A nanobody against an antibiotic biosynthesis monooxygenase

The target, an antibiotic biosynthesis monooxygenase from Pseudomonadota, has this sequence: MTTMVTLEFPMKDGMQSGFLELLGGALADTRAFDGCIKVETFSETDGSSVLLVEHWKSRKHQEAYFQWRIETGLVALIEPYMAGAPITKYYEIRAE

The starting binder is a nanobody, numbered sequentially along its chain: EVQLVESGGGLVQAGGSLRLSCVASGITLDDRILAWYRQPPGNERDWVATIGKVKSVYADSVKGRFTVSRDNAKNTLYLQMNSLEPEDTATYYCWDWFESIWGQGTLVTVSS

Predicted complex (target, then binder):
């Protein structure tokens, strides 16, 4: 079932713009990955976080994508920007 | 309910070794992306190591000295820390990427 995923990146002071530039280079591969339907990027207005809202064909597709990113070194690339661990949440899409 | 509980911290002299454990309950660790972070006194939490399904990756500051592993039969994540330095002094936390939860932490103090 289609799954919505939020991924929140807490930003070190002054790092939001550089991180957004990093994301701009990386998200093409995300959008091309098997099962990715949509990715939207949101920046918190005080510079303290970046939020990705993602739609995937299933949670399993997004989990496979995460494994690929871990194995290809994304964590090491993003850690200089981060004030803490990224926060991932998985949502069902509801009819209400 | 998902819980992560760290243990194995303590006082050790520089050059020594410790093995930290993180026992999970409410989830099975088999396929999960798990990480170790550490928080030096008065500082932010720093990434130490991440273990994925196939491969583990490490921060440059610990590469070659620390090894992350898991024992699925015991539902436990480990961090083997060798050649410890005073700069490794911190509270160590395990982190589950999929649940986005922390353990309570275990303190490691490395004396010179």
């Amino acid at each position: 079932m289609t799954t919505m995923v939020t991924l929140e990146f807490p930003m070190k002071d002054g790092m939001q713009s550089g991180f957004l530039e990093l994301l701009g280079g990386a998200l093409a591969d995300t959008r091309a990955f098997d099962g990715c339907i949509k990715v939207e990027t949101f920046s918190e207005t005080d510079g303290s976080s970046v939020l990705l809202v993602e739609h995937w064909k299933s949670r399993k597709h997004q989990e496979a994508y995460f494994q690929w990113r871990i194995e290809t070194g994304l964590v090491a690339l993003i850690e200089p920007y981060m004030a803490g661990a990224p926060i991932t949440k998985y949502y069902e899409i509801r009819a209400e | 309910e998902v819980q992560l509980v760290e243990s194995g911290g303590g006082l050790v002299q520089a050059g020594g070794s410790l093995r930290l454990s993180c026992v999970a309950s409410g989830i099975t660790l088999d396929d999960r992306i798990l990480a170790w972070y550490r928080q030096p006194p008065g500082n932010e939490r720093d990434w130490v190591a991440t273990i994925g399904k196939v491969k583990s990756v490490y921060a440059d500051s610990v590469k070659g000295r620390f090894t992350v592993s898991r024992d699925n039969a015991k539902n436990t994540l480990y961090l083997q820390m060798n050649s410890l330095e005073p700069e490794d002094t911190a509270t160590y936390y395990c982190w589950d990427w999929f649940e986005s939860i922390w353990g309570q932490g275990t303190l490691v103090t490395v004396s010179s």

The site on the target combines a helical face, including Glu63, Phe66, Gln67, Ile70, Glu71 and Val75, with a loop at Ala85 and Pro86 that leads into a strand at Ile87 and Thr88. The binder's CDR1 and CDR2 meet the helical face, while CDR3 reaches across to the strand. All structures and binding outcomes here are computed estimates, and none has been measured. Each candidate is made from, and compared with, the best binder so far, called the parent sequence.

If K55E is introduced into the binder, binding is predicted to weaken greatly. Lys55, in CDR2, lies against the target's Glu71 and hydrogen-bonds to its backbone. The candidate has no reliable pose, plausibly because the mutation sets one negative charge beside another.

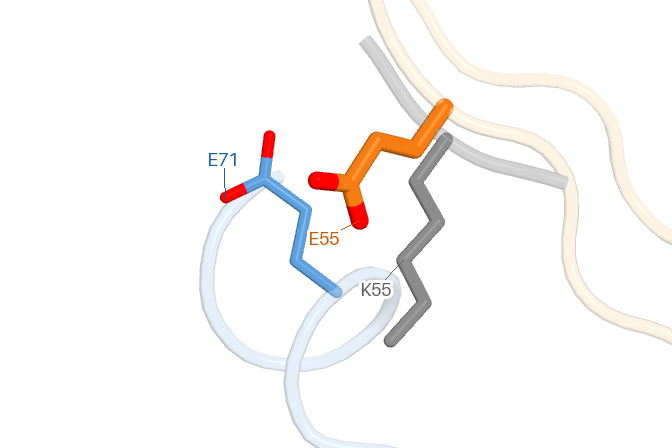
K55E beside target Glu71, with the old side chain gray, the new one orange and target residues blue. Throughout, dashed lines are the polar contacts of just the one model drawn; the text follows the consensus of the predictions, so the two can differ.

The complex with the I33A and W95D variant is predicted to be far weaker than the parent's. Ile33, in CDR1, rests against the target's Phe66, Gln67 and Ile70, while Trp95, in CDR3, covers its Ala85. Both mutations remove nonpolar surface, and either could explain why no convincing complex emerges.

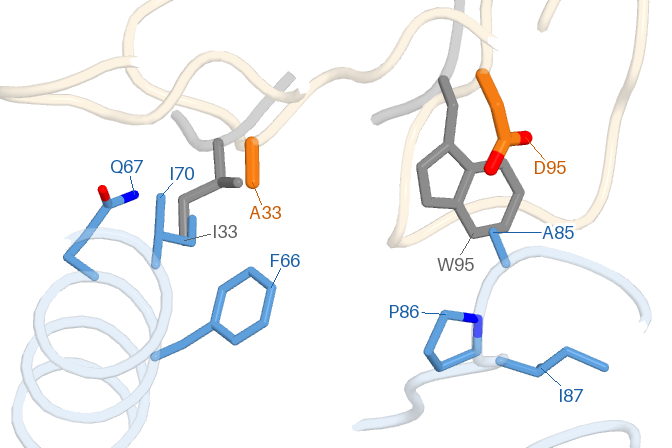
I33A and W95D with target Phe66, Gln67, Ile70, Ala85 and Ile87.

With D31N and S100N, the binder's predicted hold loosens. In CDR1, Asn31 keeps the backbone hydrogen bond that Asp31 makes to the target's Gln67. In CDR3, Asn100 touches the target's Ile87 as Ser100 does, but loses the serine's hydrogen bond to the backbone of Thr88. That loss may outweigh a new salt bridge from binder Glu99 to target Arg59, although the two mutations cannot be separated.

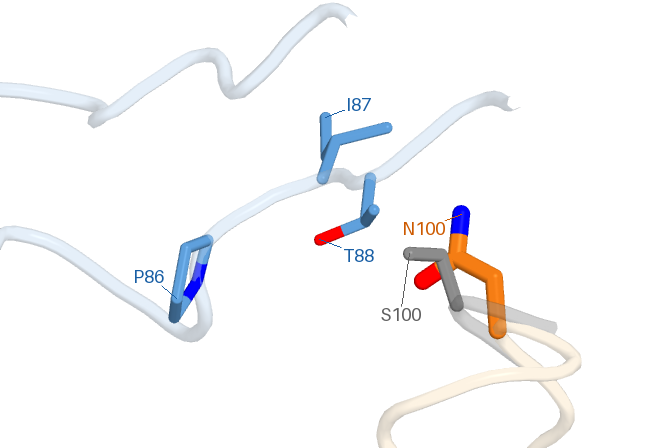
S100N beside target Pro86, Ile87 and Thr88.

When K55H is introduced into the parent sequence, predicted binding is sharply weakened, and the pose becomes uncertain. Histidine is shorter than lysine and mostly neutral, so both substitutions at this position suggest that a long, positive side chain suits the target's Glu71.

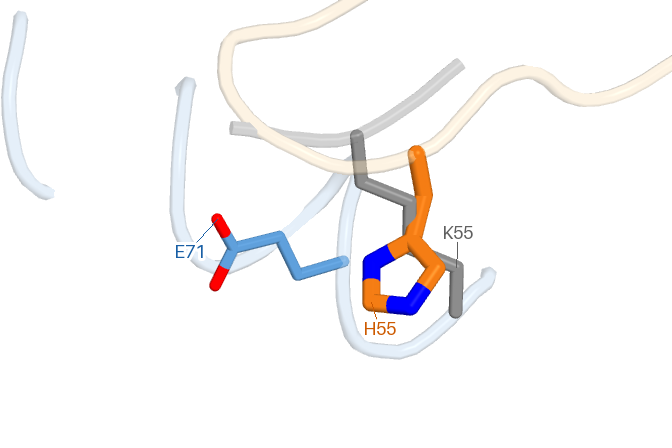
K55H beside target Glu71.

When S100G is introduced, predicted binding declines. Glycine has no hydroxyl to offer the target's Thr88 backbone and may also make CDR3 more flexible, though the model is too uncertain to distinguish these effects.

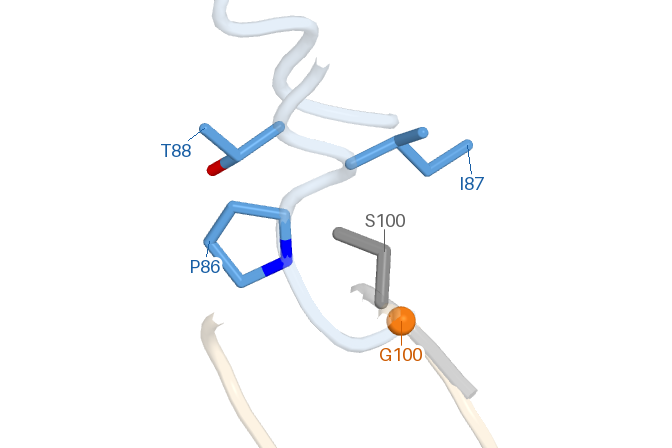
S100G beside target Pro86, Ile87 and Thr88.

If S100I is introduced, binding is expected to weaken greatly. Isoleucine might seem a natural partner for the target's Ile87, but no dependable pose results. Its branched side chain cannot supply serine's hydrogen bond and may crowd the strand.

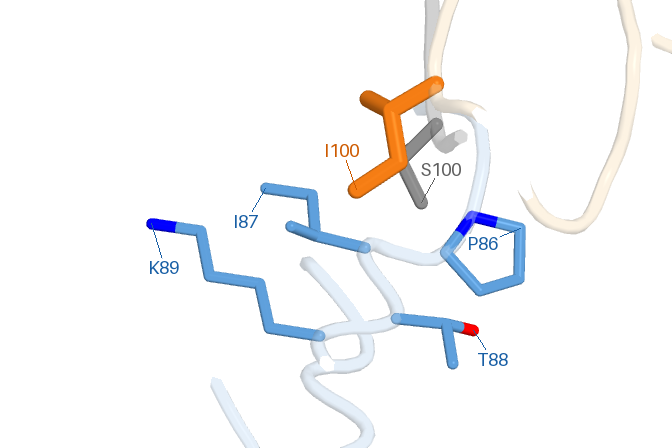
S100I beside target residues Pro86 to Lys89.

The variant carrying G52P and S100Y is predicted to bind far less tightly than the parent. Gly52, in CDR2, only grazes the target's Gln67 and Ile70. Proline restricts the backbone there, while tyrosine carries its hydroxyl much farther out than Ser100 does. Without a trustworthy pose, this candidate alone cannot show which matters.

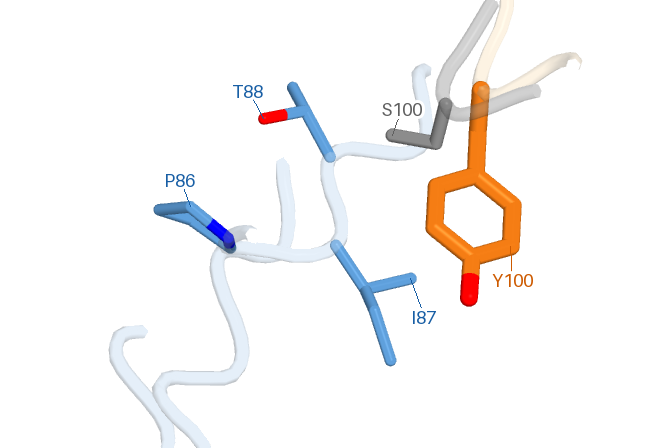
S100Y beside target Pro86, Ile87 and Thr88.

With I33T and S100D, the predicted hold loosens greatly, and the binder cannot be placed reliably. Threonine brings a polar group to the target's Phe66 and Ile70, and charged aspartate cannot donate a hydrogen bond to its Thr88 backbone. Either could be costly.

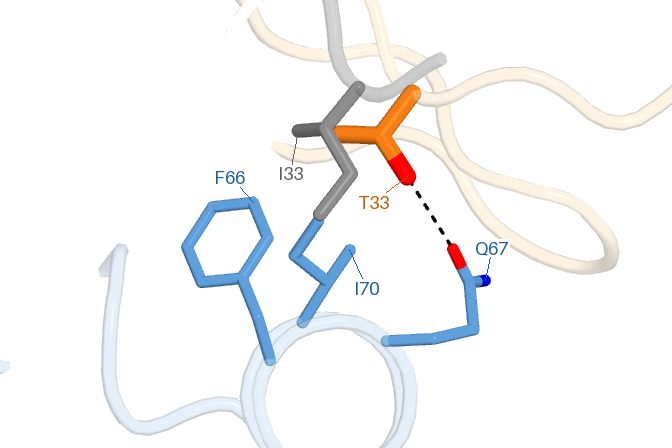
I33T with target Phe66, Gln67 and Ile70.

When I33V and G52R are introduced, predicted binding is greatly weakened. Valine shortens the nonpolar side chain facing the target's helix, and arginine adds bulk where there was none. The pose is unresolved, so poor filling and crowding both remain possible.

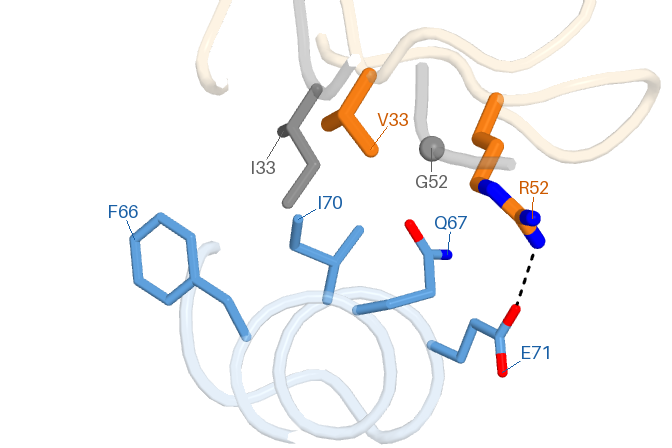
I33V and G52R with target Phe66, Gln67, Ile70 and Glu71.

When I33T is combined with F98L, predicted binding falls steeply. The ring of Phe98, in CDR3, lies against the target's Glu63 and Phe66. Both mutations shrink the binder's cover over Phe66, which may be why no clear binding mode appears.

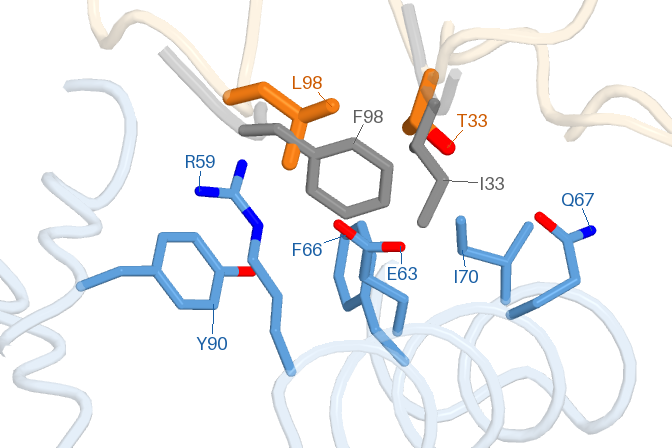
F98L and I33T with target Glu63, Phe66, Gln67, Ile70 and Tyr90.

If G52P is introduced alone, binding is predicted to stay about the same, and the parent is retained. Pro52 meets the target's Ile70 and Glu71, and binder Trp97 gains contact with Ile70, but binder Lys55 loses its contacts with Glu71. The changes seem to cancel, so those particular lysine contacts are not indispensable. The result also points to S100Y as the liability in the earlier pair.

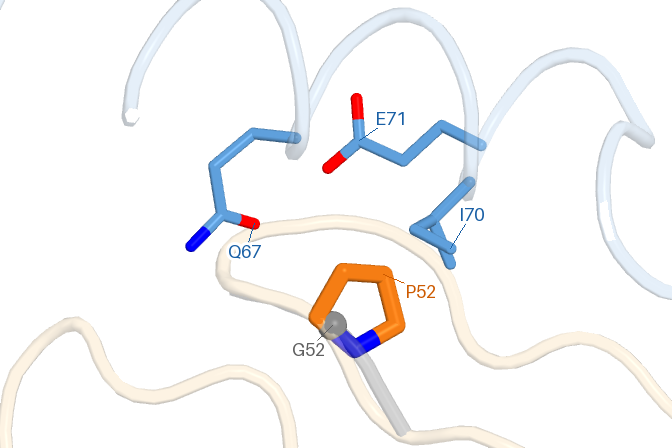
G52P with target Gln67, Ile70 and Glu71.

The complex with the I33S and F98R variant is predicted to be much weaker than the parent's, and its geometry is uncertain. Arginine could in principle pair with the target's Glu63, but both mutations put polar groups where hydrophobic side chains cover its Phe66.

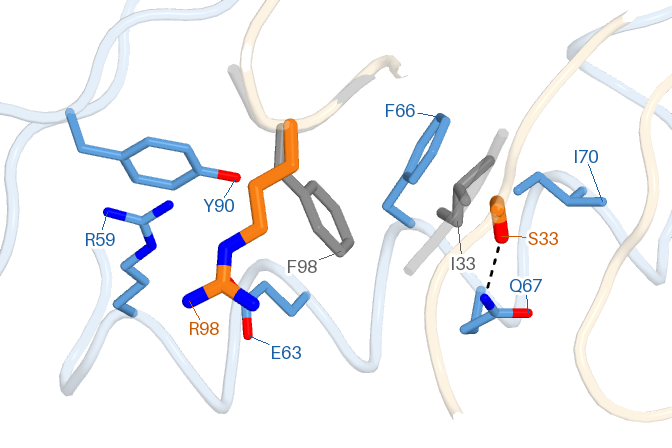
F98R and I33S with target Arg59, Glu63, Phe66, Gln67 and Ile70.

With F98Y, the predicted hold tightens greatly. Tyr98 preserves the ring's contacts with the target's Glu63 and Phe66, reaches its Tyr90 and hydrogen-bonds to its Gln67. Binder Trp97 meanwhile trades target Pro86 for Ile70. The likely advantage is a hydroxyl that finds a polar partner without sacrificing aromatic packing. This candidate becomes the parent sequence.

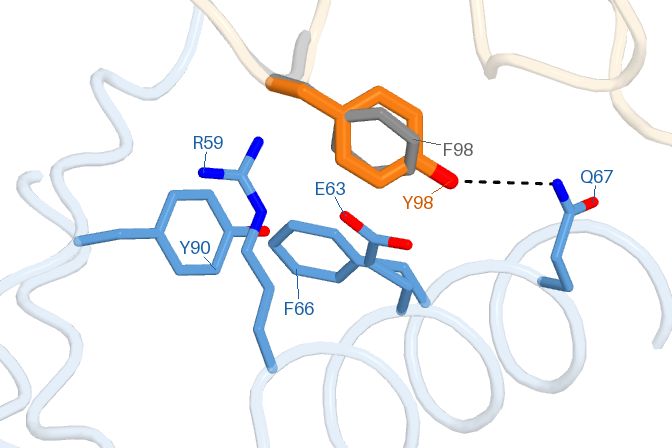
F98Y with target Arg59, Glu63, Phe66, Gln67 and Tyr90.

When G52A and W97F are introduced, predicted binding is improved. Ala52 reaches the target's Glu71, while Phe97, in CDR3, keeps tryptophan's contacts with the target's Phe66, Ile70 and Val75 and recovers Pro86. Backbone hydrogen bonds are gained from binder Trp47 to target Glu79, and from binder Lys53 and Val54 to target Glu71. The binder may be seating more closely, though neither mutation can be credited alone. Both are carried forward.

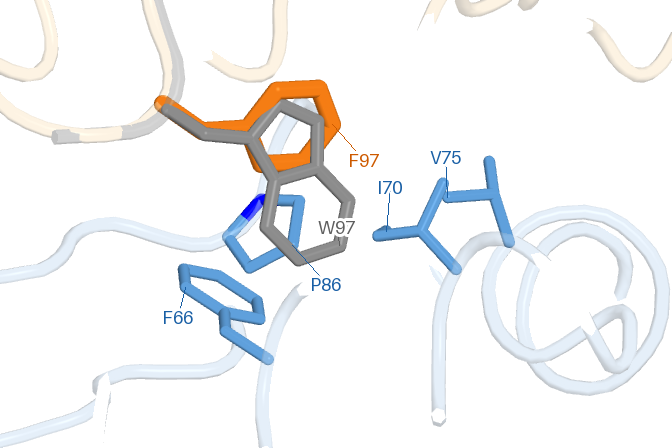
W97F with target Phe66, Ile70, Val75 and Pro86.

When D31E and I33L are introduced, predicted binding holds steady, and neither is kept. Glu31 retains the backbone hydrogen bond to the target's Gln67, and Leu33 meets the same residues as isoleucine, suggesting that equal nonpolar bulk suffices. Binder Tyr98 shifts from target Tyr90 toward Phe66, and binder Lys53 loses its bond to target Glu71.

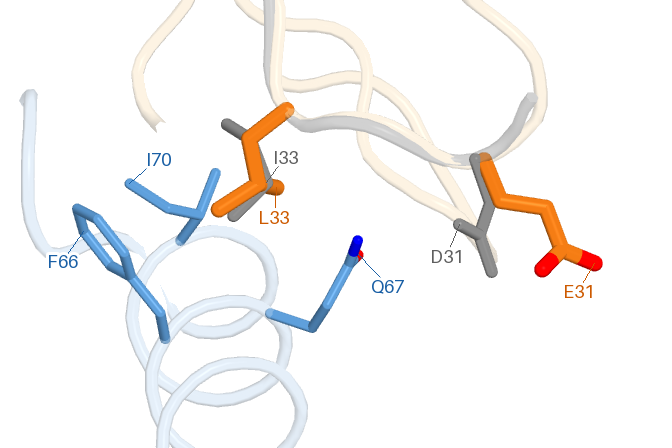
I33L and D31E with target Phe66, Gln67 and Ile70.

If A52L and S100R are introduced, binding is expected to weaken greatly. Large side chains replace small ones beside the target's Glu71 and its strand. Either may cause crowding, but there is no credible pose to confirm it.

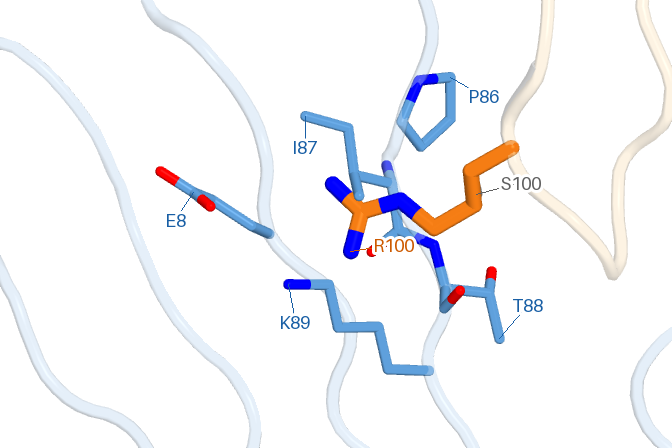
S100R, laid onto the earlier design's pose, with target Glu8 and Pro86 to Lys89.

The variant carrying V54M and S100L is predicted to bind far less tightly than the parent. In CDR2, Met54 keeps valine's contact and backbone hydrogen bond with the target's Glu71. Leu100 touches the target's Ile87 and Lys89 but loses the bond to Thr88. Binder Phe97 also leaves target Ile70 and Val75, and binder Tyr98 leaves target Tyr90, suggesting that leucine displaces CDR3, although V54M may contribute.

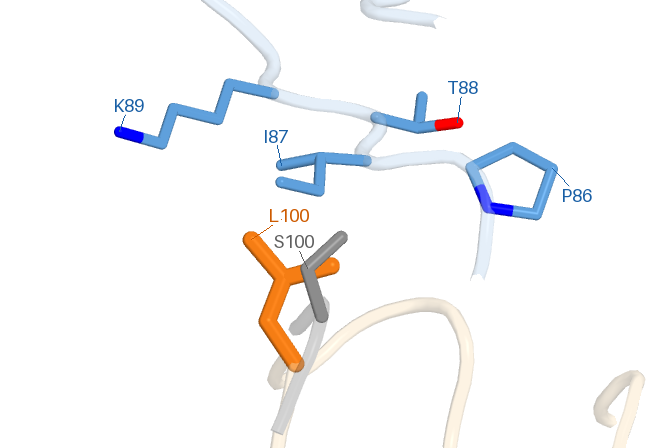
S100L beside target residues Pro86 to Lys89.

With R32S and V54K, the predicted hold tightens. In CDR1, Ser32 merely brushes the target's Gln67, as arginine does. Lys54 preserves valine's contacts with the target's Glu71, while binder Lys55 loses its hydrogen bond there and Tyr98 gains contact with target Phe66. These contacts do not clearly explain the gain. Positive charge near Glu71 may help, as may removing an arginine that lies near the target's Arg59 in the starting model. Both mutations are kept.

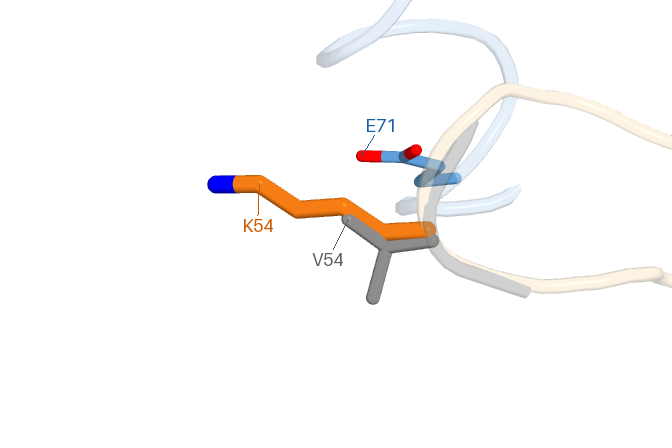
V54K beside target Glu71.

This candidate is the best overall. It carries R32S, G52A, V54K, W97F and F98Y, has a confidently modelled interface, and is predicted to bind far better than the starting binder.

Its sequence is: EVQLVESGGGLVQAGGSLRLSCVASGITLDDSILAWYRQPPGNERDWVATIAKKKSVYADSVKGRFTVSRDNAKNTLYLQMNSLEPEDTATYYCWDFYESIWGQGTLVTVSS

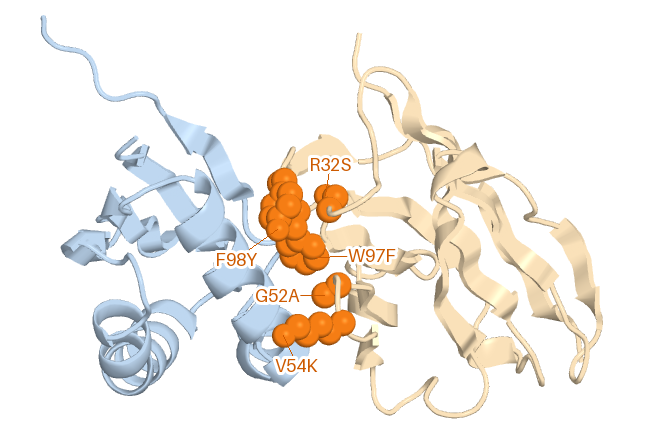
The final complex, with the target pale blue, the binder pale orange and side chains that differ from the start as orange spheres.

Against this target, the predictions favor nonpolar cover over Phe66, Ile70 and Val75, supplied by isoleucine or leucine at binder position 33 and an aromatic ring at 97. Tyrosine at 98 gives the clearest gain, joining that packing to a hydrogen bond with the target's Gln67. Near the target's Glu71, they favor lysine at binder position 55 and, on evidence from paired mutations, alanine at 52 and lysine at 54. The strand appears to want serine at 100, small enough to fit and able to bond to the backbone of Thr88. Binder Trp47, Trp95 and Trp102 provide further packing, though none is tested alone.

The predictions disfavor glutamate or histidine at 55 and every tested replacement of Ser100. Smaller or polar residues at 33, long side chains at 52, aspartate at 95 and nonaromatic residues at 98 also merit caution, although each appears only alongside another mutation.